Mutational analysis of a nanobody designed against an SMI1/KNR4 family protein

The target was an SMI1/KNR4 family protein from Collinsella aerofaciens.

Target sequence: MSDVYQGLSGLPNFRCLGAADSGAITEAEAKLGLSFSKEYRSYLESCSFASVNGHELTGICKSPRLDVVGATRAERGNWPDIDPAWYVLERTGVDGIVAWQDADGIVYFSIPGSGYMVVCDSLLEYVKR

Starting nanobody, numbered sequentially rather than by an antibody scheme: EVQLLESGGGLVQAGDSLRLSCAASGRTSHLLVTGWFRQAPGKEREFVAAINLRLGKTYYADSVKGRFTISRDNAKNTVYLQMNSLKPEDTAIYYCAASVAYNADTVARKEAYDYWGQGTQVTVSS

Predicted starting complex, target first:
């Protein structure tokens, strides 16, 4: 089990669908023109989708809201000056706030009317909030 | 936990050029924007230029457009302000500022910045 999976499984209300296919993960990166963080890739290699501690993470899945390619393409259209290297980590469903991540694992919020800000340094740290 | 250090100021004559540097240290990976402000004696600190550190998008006060260029070297955690065609009215203390938040609509406001350098004096004689 990956360190990411072990960390997630120790948090409340952890639910995980089966691992995403490695080719599907690589295809998602290609479609978005970016690289996933090592942590996010490891997460997908364990869970094609997960929810935990009140968070619904993006993944490789059929739901357009939760599919990382679909969610990222949709939100890139909604946010001016978004970094094209950021992918959507979670569409929070709260006040239009979107959580993004970059290849280094840094997590950002985009907040309507307030722009962008750093939140934390990793997926695991993010879901503990 | 971020420190900013300006350098490159000095005394020059009208028409000269200077390049200011703003070196960032500490937890620099979280910085999203760096800006330059200036303050002449008896005046409020005013916006000069800013750069989005991720995308490289730049912003300039009208008074410096075409004369000043802001740029970045992310590998060195340094932002530069190239000041050409200097005028006596450019005389001021120049401050570097940075933030972990970015909003294009407020990038020119000093209140958007939480980290500030000590300032470097630029004096332009006629």
């Amino acid at each position: 089990m990956s360190d990411v999976y072990q960390g997630l499984s120790g948090l409340p209300n952890f639910r995980c669908l089966g691992a995403a296919d490695s080719g599907a993960i690589t295809e998602a990166e290609a479609k978005l023109g970016l690289s996933f963080s090592k942590e996010y890739r490891s997460y997908l290699e364990s869970c094609s989708f997960a929810s935990v501690n009140g968070h619904e993470l993006t993944g490789i899945c059929k739901s357009p809201r939760l599919d990382v390619v679909g969610a990222t393409r949709a939100e890139r259209g909604n946010w001016p000056d978004i970094d094209p290297a950021w992918y959507v980590l979670e569409r929070t469903g709260v006040d239009g706030i979107v959580a993004w991540q970059d290849a280094d694992g840094i997590v950002y919020f985009s907040i309507p009317g307030s722009g962008y800000m750093v939140v934390c340094d990793s997926l695991l740290e993010y879901v503990k909030r | 936990e971020v420190q900013l250090l300006e350098s490159g100021g000095g005394l020059v004559q009208a028409g000269d050029s200077l390049r200011l540097s703003c070196a960032a240290s500490g937890r620099t990976s979280h910085l999203l924007v760096t800006g330059w402000f200036r303050q002449a004696p008896g005046k409020e600190r005013e916006f000069v230029a800013a750069i989005n550190l991720r995308l490289g998008k730049t912003y300039y006060a009208d008074s410096v457009k075409g004369r000043f260029t802001i740029s970045r070297d992310n590998a060195k955690n340094t932002v530069y302000l190239q000041m050409n065609s200097l005028k006596p009215e450019d005389t001021a203390i120049y401050y570097c500022a940075a933030s972990v938040a970015y909003n294009a609509d407020t990038v020119a406001r000093k209140e958007a910045y939480d980290y500030w350098g000590q300032g470097t004096q630029v004096t332009v004689s006629s």

All structures and binding outcomes were computed predictions, not measurements.

1. The mutant carrying L32I in CDR1 and N103R in CDR3 was likely a far poorer binder than the starting design, its parent. L32 had rested against target Y108, M117 and V118, while N103 had touched target S114 and G115 and hydrogen-bonded to the G113 backbone. The mutant could not be placed reliably on the target, and neither mutation could be singled out.

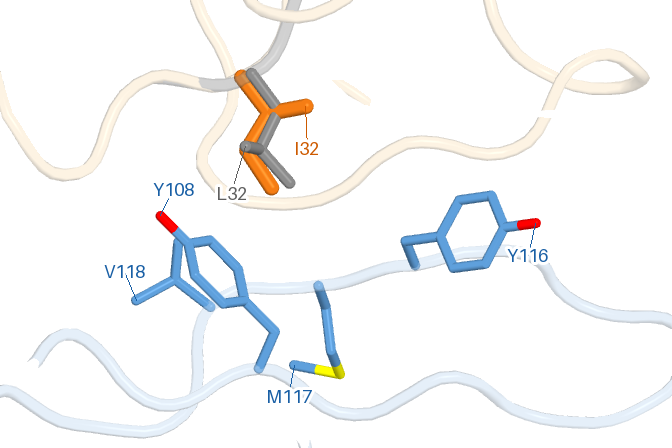
L32I near target Y108, Y116, M117 and V118, with the old side chain gray, the new one orange and target residues blue. The close-ups each come from a single predicted structure, whose polar contacts are dashed; only those that persist from model to model count as bonds in the text.

2. With N52R in CDR2, predicted affinity increased. N52 had made no lasting contact, whereas arginine hydrogen-bonded to the backbone of target D81 and lay against Y116. Its reach and positive charge probably suited this acidic loop, outweighing the contacts lost between binder L32 and target M117 and V118, and between binder L55 and target D81. This mutant became the parent.

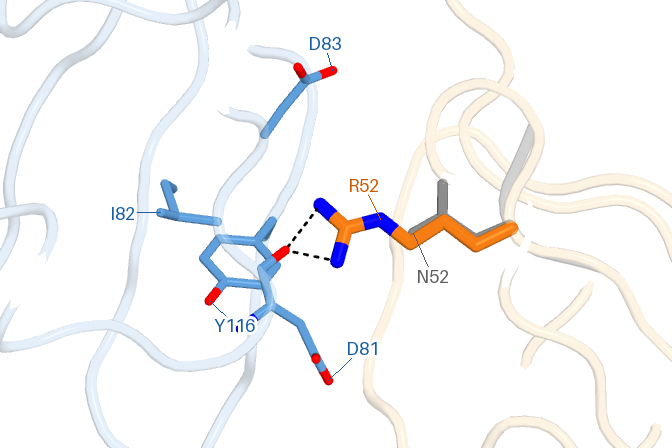
N52R near target D81, I82, D83 and Y116.

3. Together, R52Y, R54G and Y102N appeared to disfavor binding strongly in the model. Besides R52, they replaced R54, which had formed a salt bridge with target D83, and Y102, which had hydrogen-bonded to target D81 and paired with Y116 through backbone and side chain. No reliable complex emerged, plausibly because two positive charges and an aromatic contact went at once.

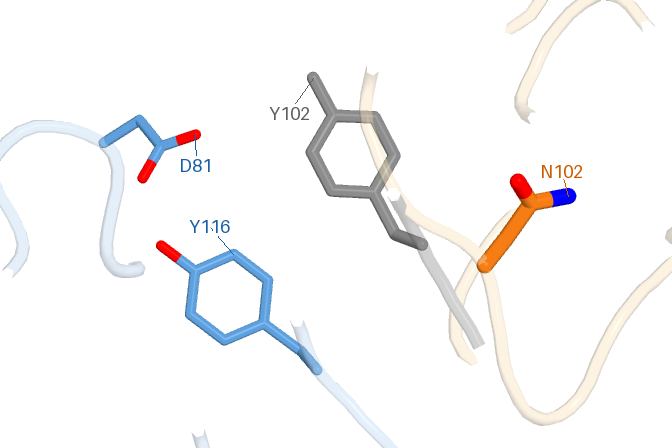
Y102N near target D81 and Y116.

4. Versus the parent, R27L, H30F and V100T were together predicted to bind equally well. Leucine gave up a marginal contact with target D121. F30 kept the histidine's packing on target I106 and V118 and touched D121 without the hydrogen bond, while T100, shaped much like valine, preserved the packing and backbone bond with V118. These mutations were not retained.

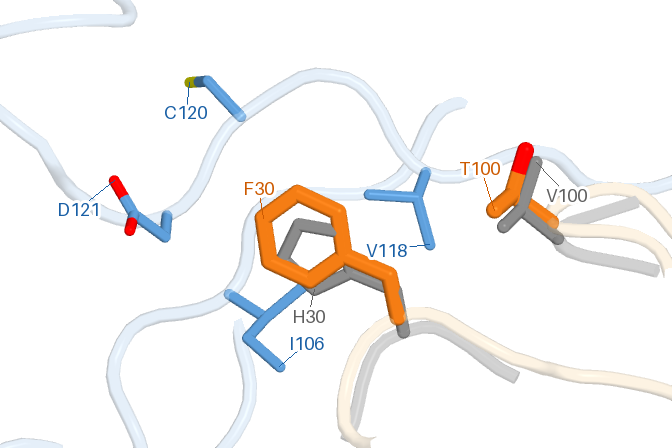
H30F and V100T near target I106, V118, C120 and D121.

5. L32A with R54S greatly weakened predicted binding. The parent's L32 had sat against target Y108 and Y116, and R54 had paired with target D83. The mutant had no dependable binding mode, perhaps because alanine was too small to reach the rings, serine could not replace the charge, or both.

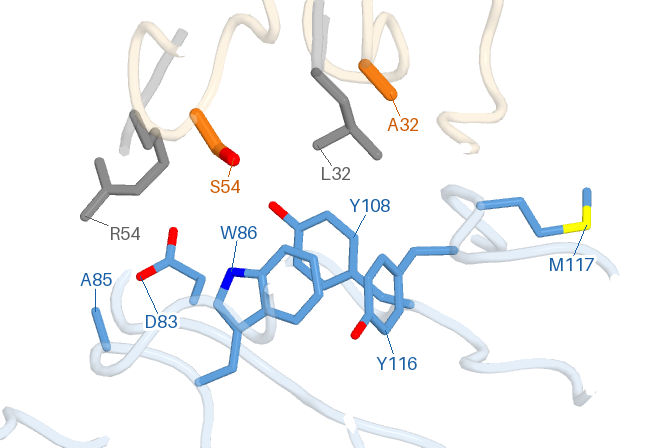
R54S and L32A near target D83, W86, Y108 and Y116.

6. The L55V mutant was expected to bind about as tightly as the parent. The shorter CDR2 side chain still touched target D83 but no longer reached P84, suggesting that the proline contact mattered little. The parent was kept.

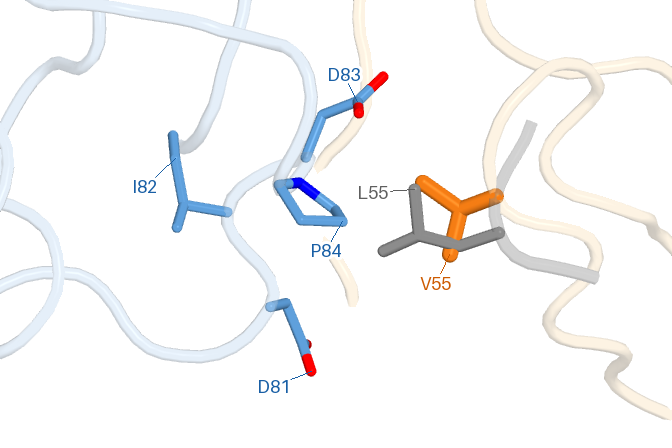
L55V near target D81, I82, D83 and P84.

7. R52E with Y102F likely made a poorer binder. Glutamate lost the arginine's contacts with target D81 and Y116 and may have been repelled by the acidic loop. F102 kept the backbone bond to target Y116 but lost the packing there and the hydrogen bond to D81. Binder V100 also stopped packing on target V118, and contacts regained by binder L32 and N103 evidently did not compensate.

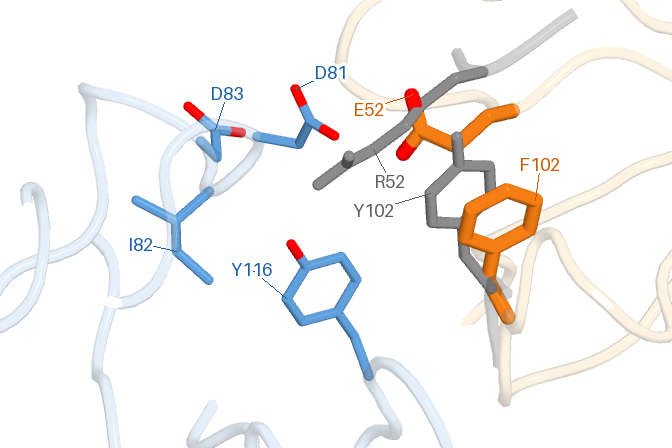
Y102F and R52E near target D81, D83 and Y116.

8. With H30I and L55S, computed affinity decreased sharply. H30 had contacted target I106, V118 and D121, and L55 had covered target D83 and P84. Isoleucine offered no side-chain hydrogen bond and serine little nonpolar surface, but without a trustworthy model of the complex the cause remained open.

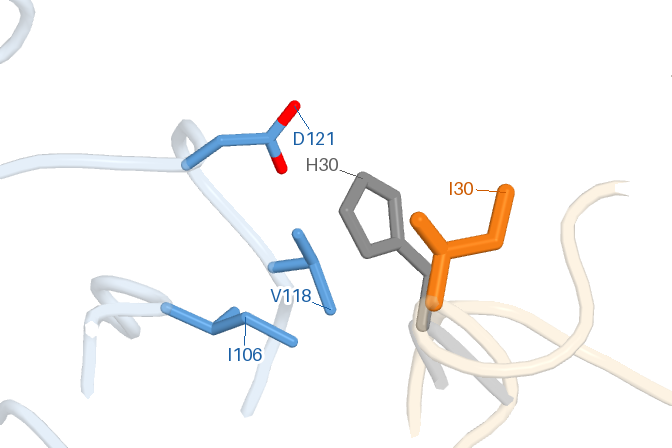
H30I near target I106, V118 and D121.

9. In combination, H30R, R52N and A101S were predicted to disfavor binding. R30 formed a salt bridge with target D121 and still touched V118, but left I106. S101 only grazed target Y116 and M117, where alanine had packed against M117. N52 again made no lasting contact, although binder L55 returned to target D81. Reversing the gain of mutant 2 probably contributed to the decline.

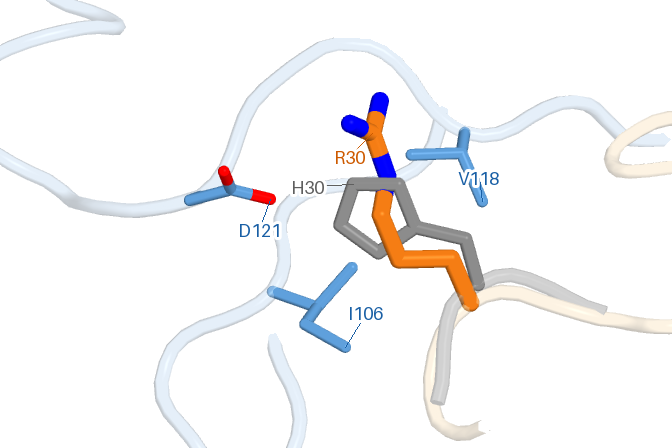
H30R near target I106, V118 and D121.

10. Versus the parent, R27H, L32W and V100F were together modelled to bind far worse. R27 had only brushed target D121, but L32 had fitted against target Y108 and Y116, and V100 against V118. Large rings at these two positions may have crowded the interface, though no convincing complex was obtained to confirm this.

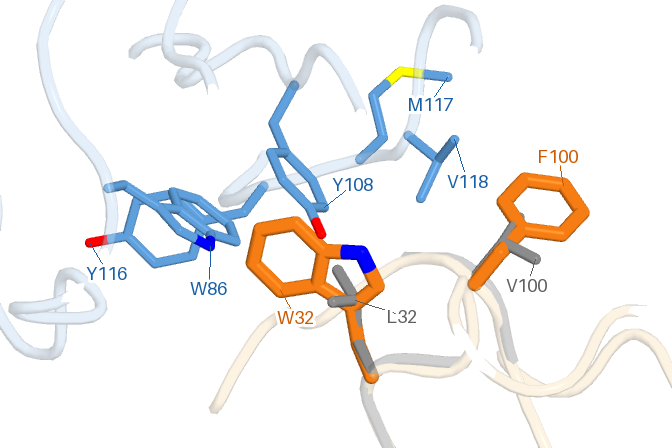
V100F and L32W, laid onto the parent's pose, near target W86, Y108, Y116, M117 and V118.

11. Y102K with N103Q severely weakened predicted binding. Y102 had engaged target D81 and Y116, and N103 had hydrogen-bonded to the backbone of target S114. The mutant's placement was uncertain. Lysine may have been a poor substitute for the ring, or glutamine too long for the adjoining contact.

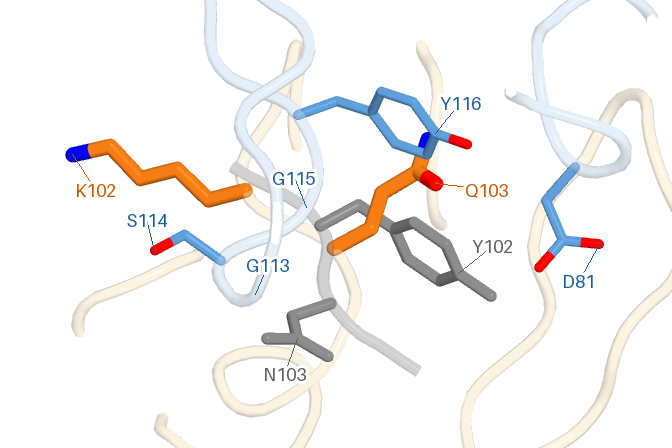
Y102K and N103Q near target D81, S114, G115 and Y116.

12. The S29N, V100T mutant was expected to bind more tightly than the parent. In CDR1, S29 had only skimmed target I106 and Y108, whereas the larger asparagine settled against I106. T100 reproduced the valine's contacts with target V118. The new packing offered a possible explanation, but neither mutation was tested alone. Both were carried forward.

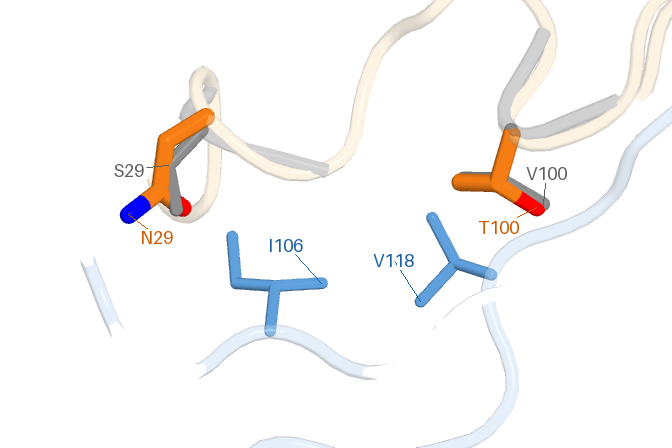
V100T and S29N near target I106 and V118.

13. H30R alone was likely on par with the new parent. Arginine kept the contact with target V118 and turned the hydrogen bond to D121 into a salt bridge, but lost the packing on I106. Gain and loss apparently balanced, and the parent was unchanged.

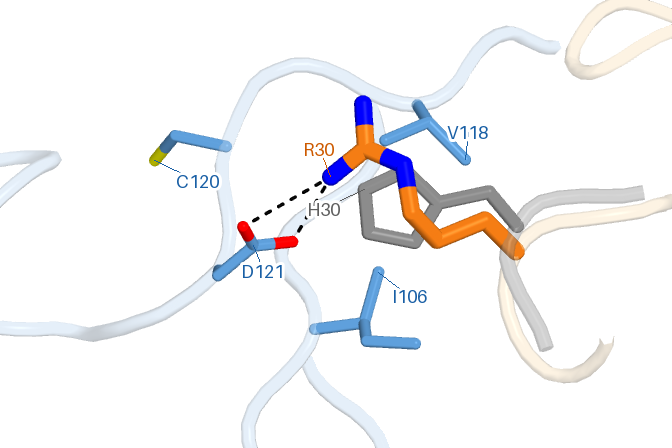
H30R near target I106, V118, C120 and D121.

14. With H30R, R52H and Y102F, predicted affinity fell steeply. R30 behaved as before and F102 kept the tyrosine's contacts with target Y116, but the shorter H52 held neither target D81 nor Y116. Binder L32 left target Y108, which binder R54 now hydrogen-bonded, and binder L55 left target D83. Because H30R alone had been neutral, the loss probably involved one or both of the other mutations.

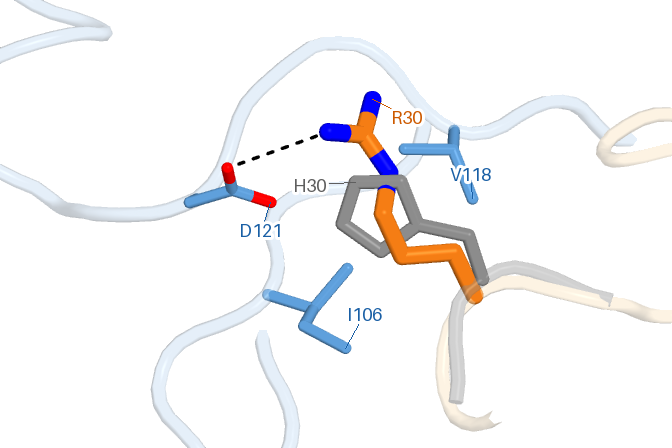
H30R near target I106, V118 and D121.

15. Taken together, H30R, V33A and T34M appeared to favor binding in the prediction. R30 again traded target I106 for a salt bridge with D121, while CDR1 positions 33 and 34 made no persistent target contact before or after. Since H30R alone had been neutral, the contacts at the mutated sites did not explain the gain; V33A or T34M may have acted indirectly, by adjusting the loops. All three were carried forward.

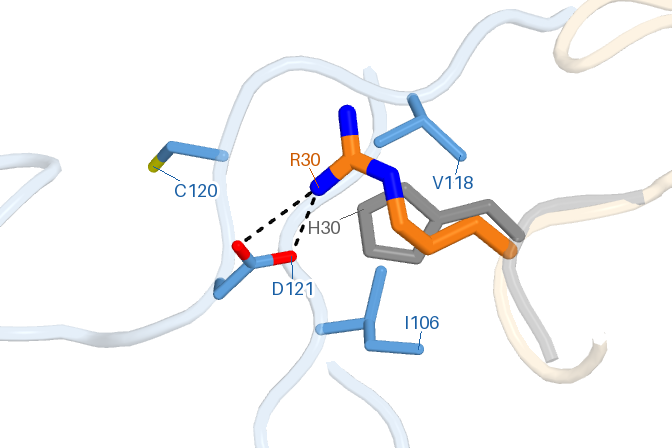
H30R near target I106, V118, C120 and D121.

16. Versus the parent, Y102F was predicted to bind worse. Phenylalanine kept the backbone bond to target Y116 but no longer packed against it. Binder R52 took up contact with Y116 and lost the salt bridge it had formed with target D81 in this parent. The tyrosine hydroxyl may therefore have helped to position both side chains, even without a steady bond of its own to the target. Y102 was retained.

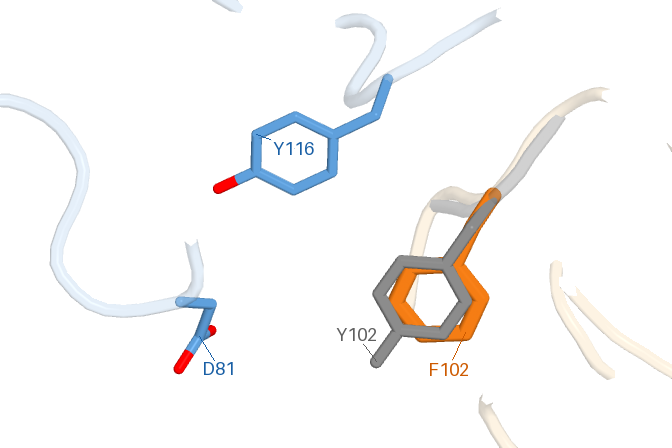
Y102F near target D81 and Y116.

17. N29F markedly weakened modelled binding. Phenylalanine kept the contact with target I106 and added one with D121, while binder L32 gained target V118 but lost W86, and binder R52 lost its salt bridge with target D81. The bulky ring may have shifted the nanobody at the expense of more valuable contacts, and it was not adopted.

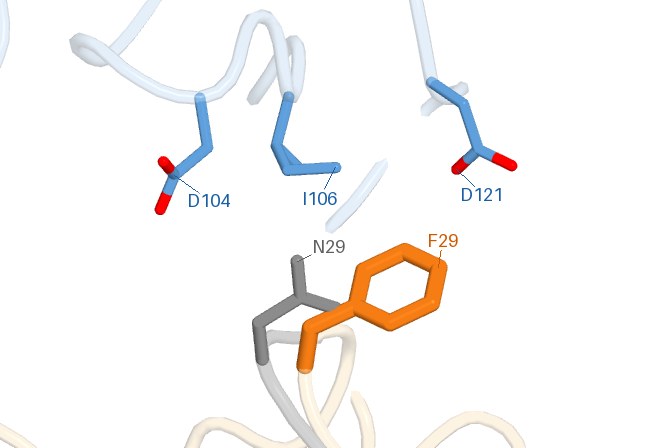
N29F near target D104, I106 and D121.

The best design was mutant 15, which carried S29N, H30R, V33A, T34M, N52R and V100T and was predicted to bind far better than the starting nanobody, with a confidently modelled interface.

Final sequence: EVQLLESGGGLVQAGDSLRLSCAASGRTNRLLAMGWFRQAPGKEREFVAAIRLRLGKTYYADSVKGRFTISRDNAKNTVYLQMNSLKPEDTAIYYCAASTAYNADTVARKEAYDYWGQGTQVTVSS

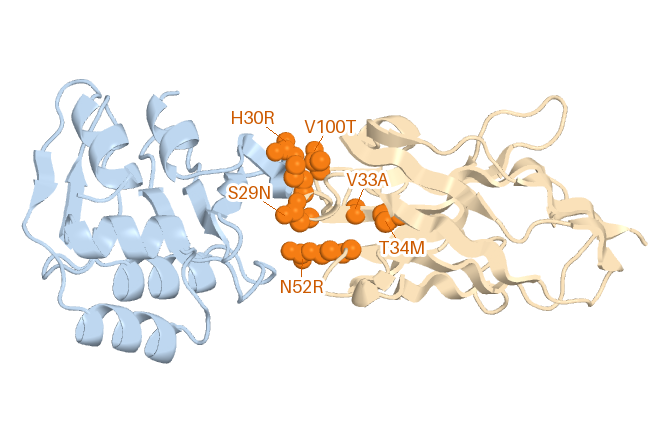
The final complex, with the target pale blue, the binder pale orange and side chains that differ from the start as orange spheres.

The predictions favored a binder that followed the target's strand from Y116 to V118 and met the flanking aspartates with positive charge. In CDR3, binder T100 and Y102 made backbone bonds to that strand, A101 lay against target M117, and N103 bonded to the backbone of target S114. Tyrosine was preferred at 102, while valine or threonine suited 100. Binder L32 provided medium-sized nonpolar packing against target W86, Y108, Y116 and M117.

Arginine at binder position 52, facing target D81, was the clearest single gain. Binder R54 paired with target D83, and binder R27 and R30 with target D121, although histidine served equally at 30, as did valine for leucine at 55. The predictions argued against phenylalanine in place of the compact N29 beside target I106, and against removing the hydroxyl of binder Y102. Every mutant that replaced binder L32, R52, R54 or N103 also fared worse, though always alongside other mutations, so those positions warranted caution.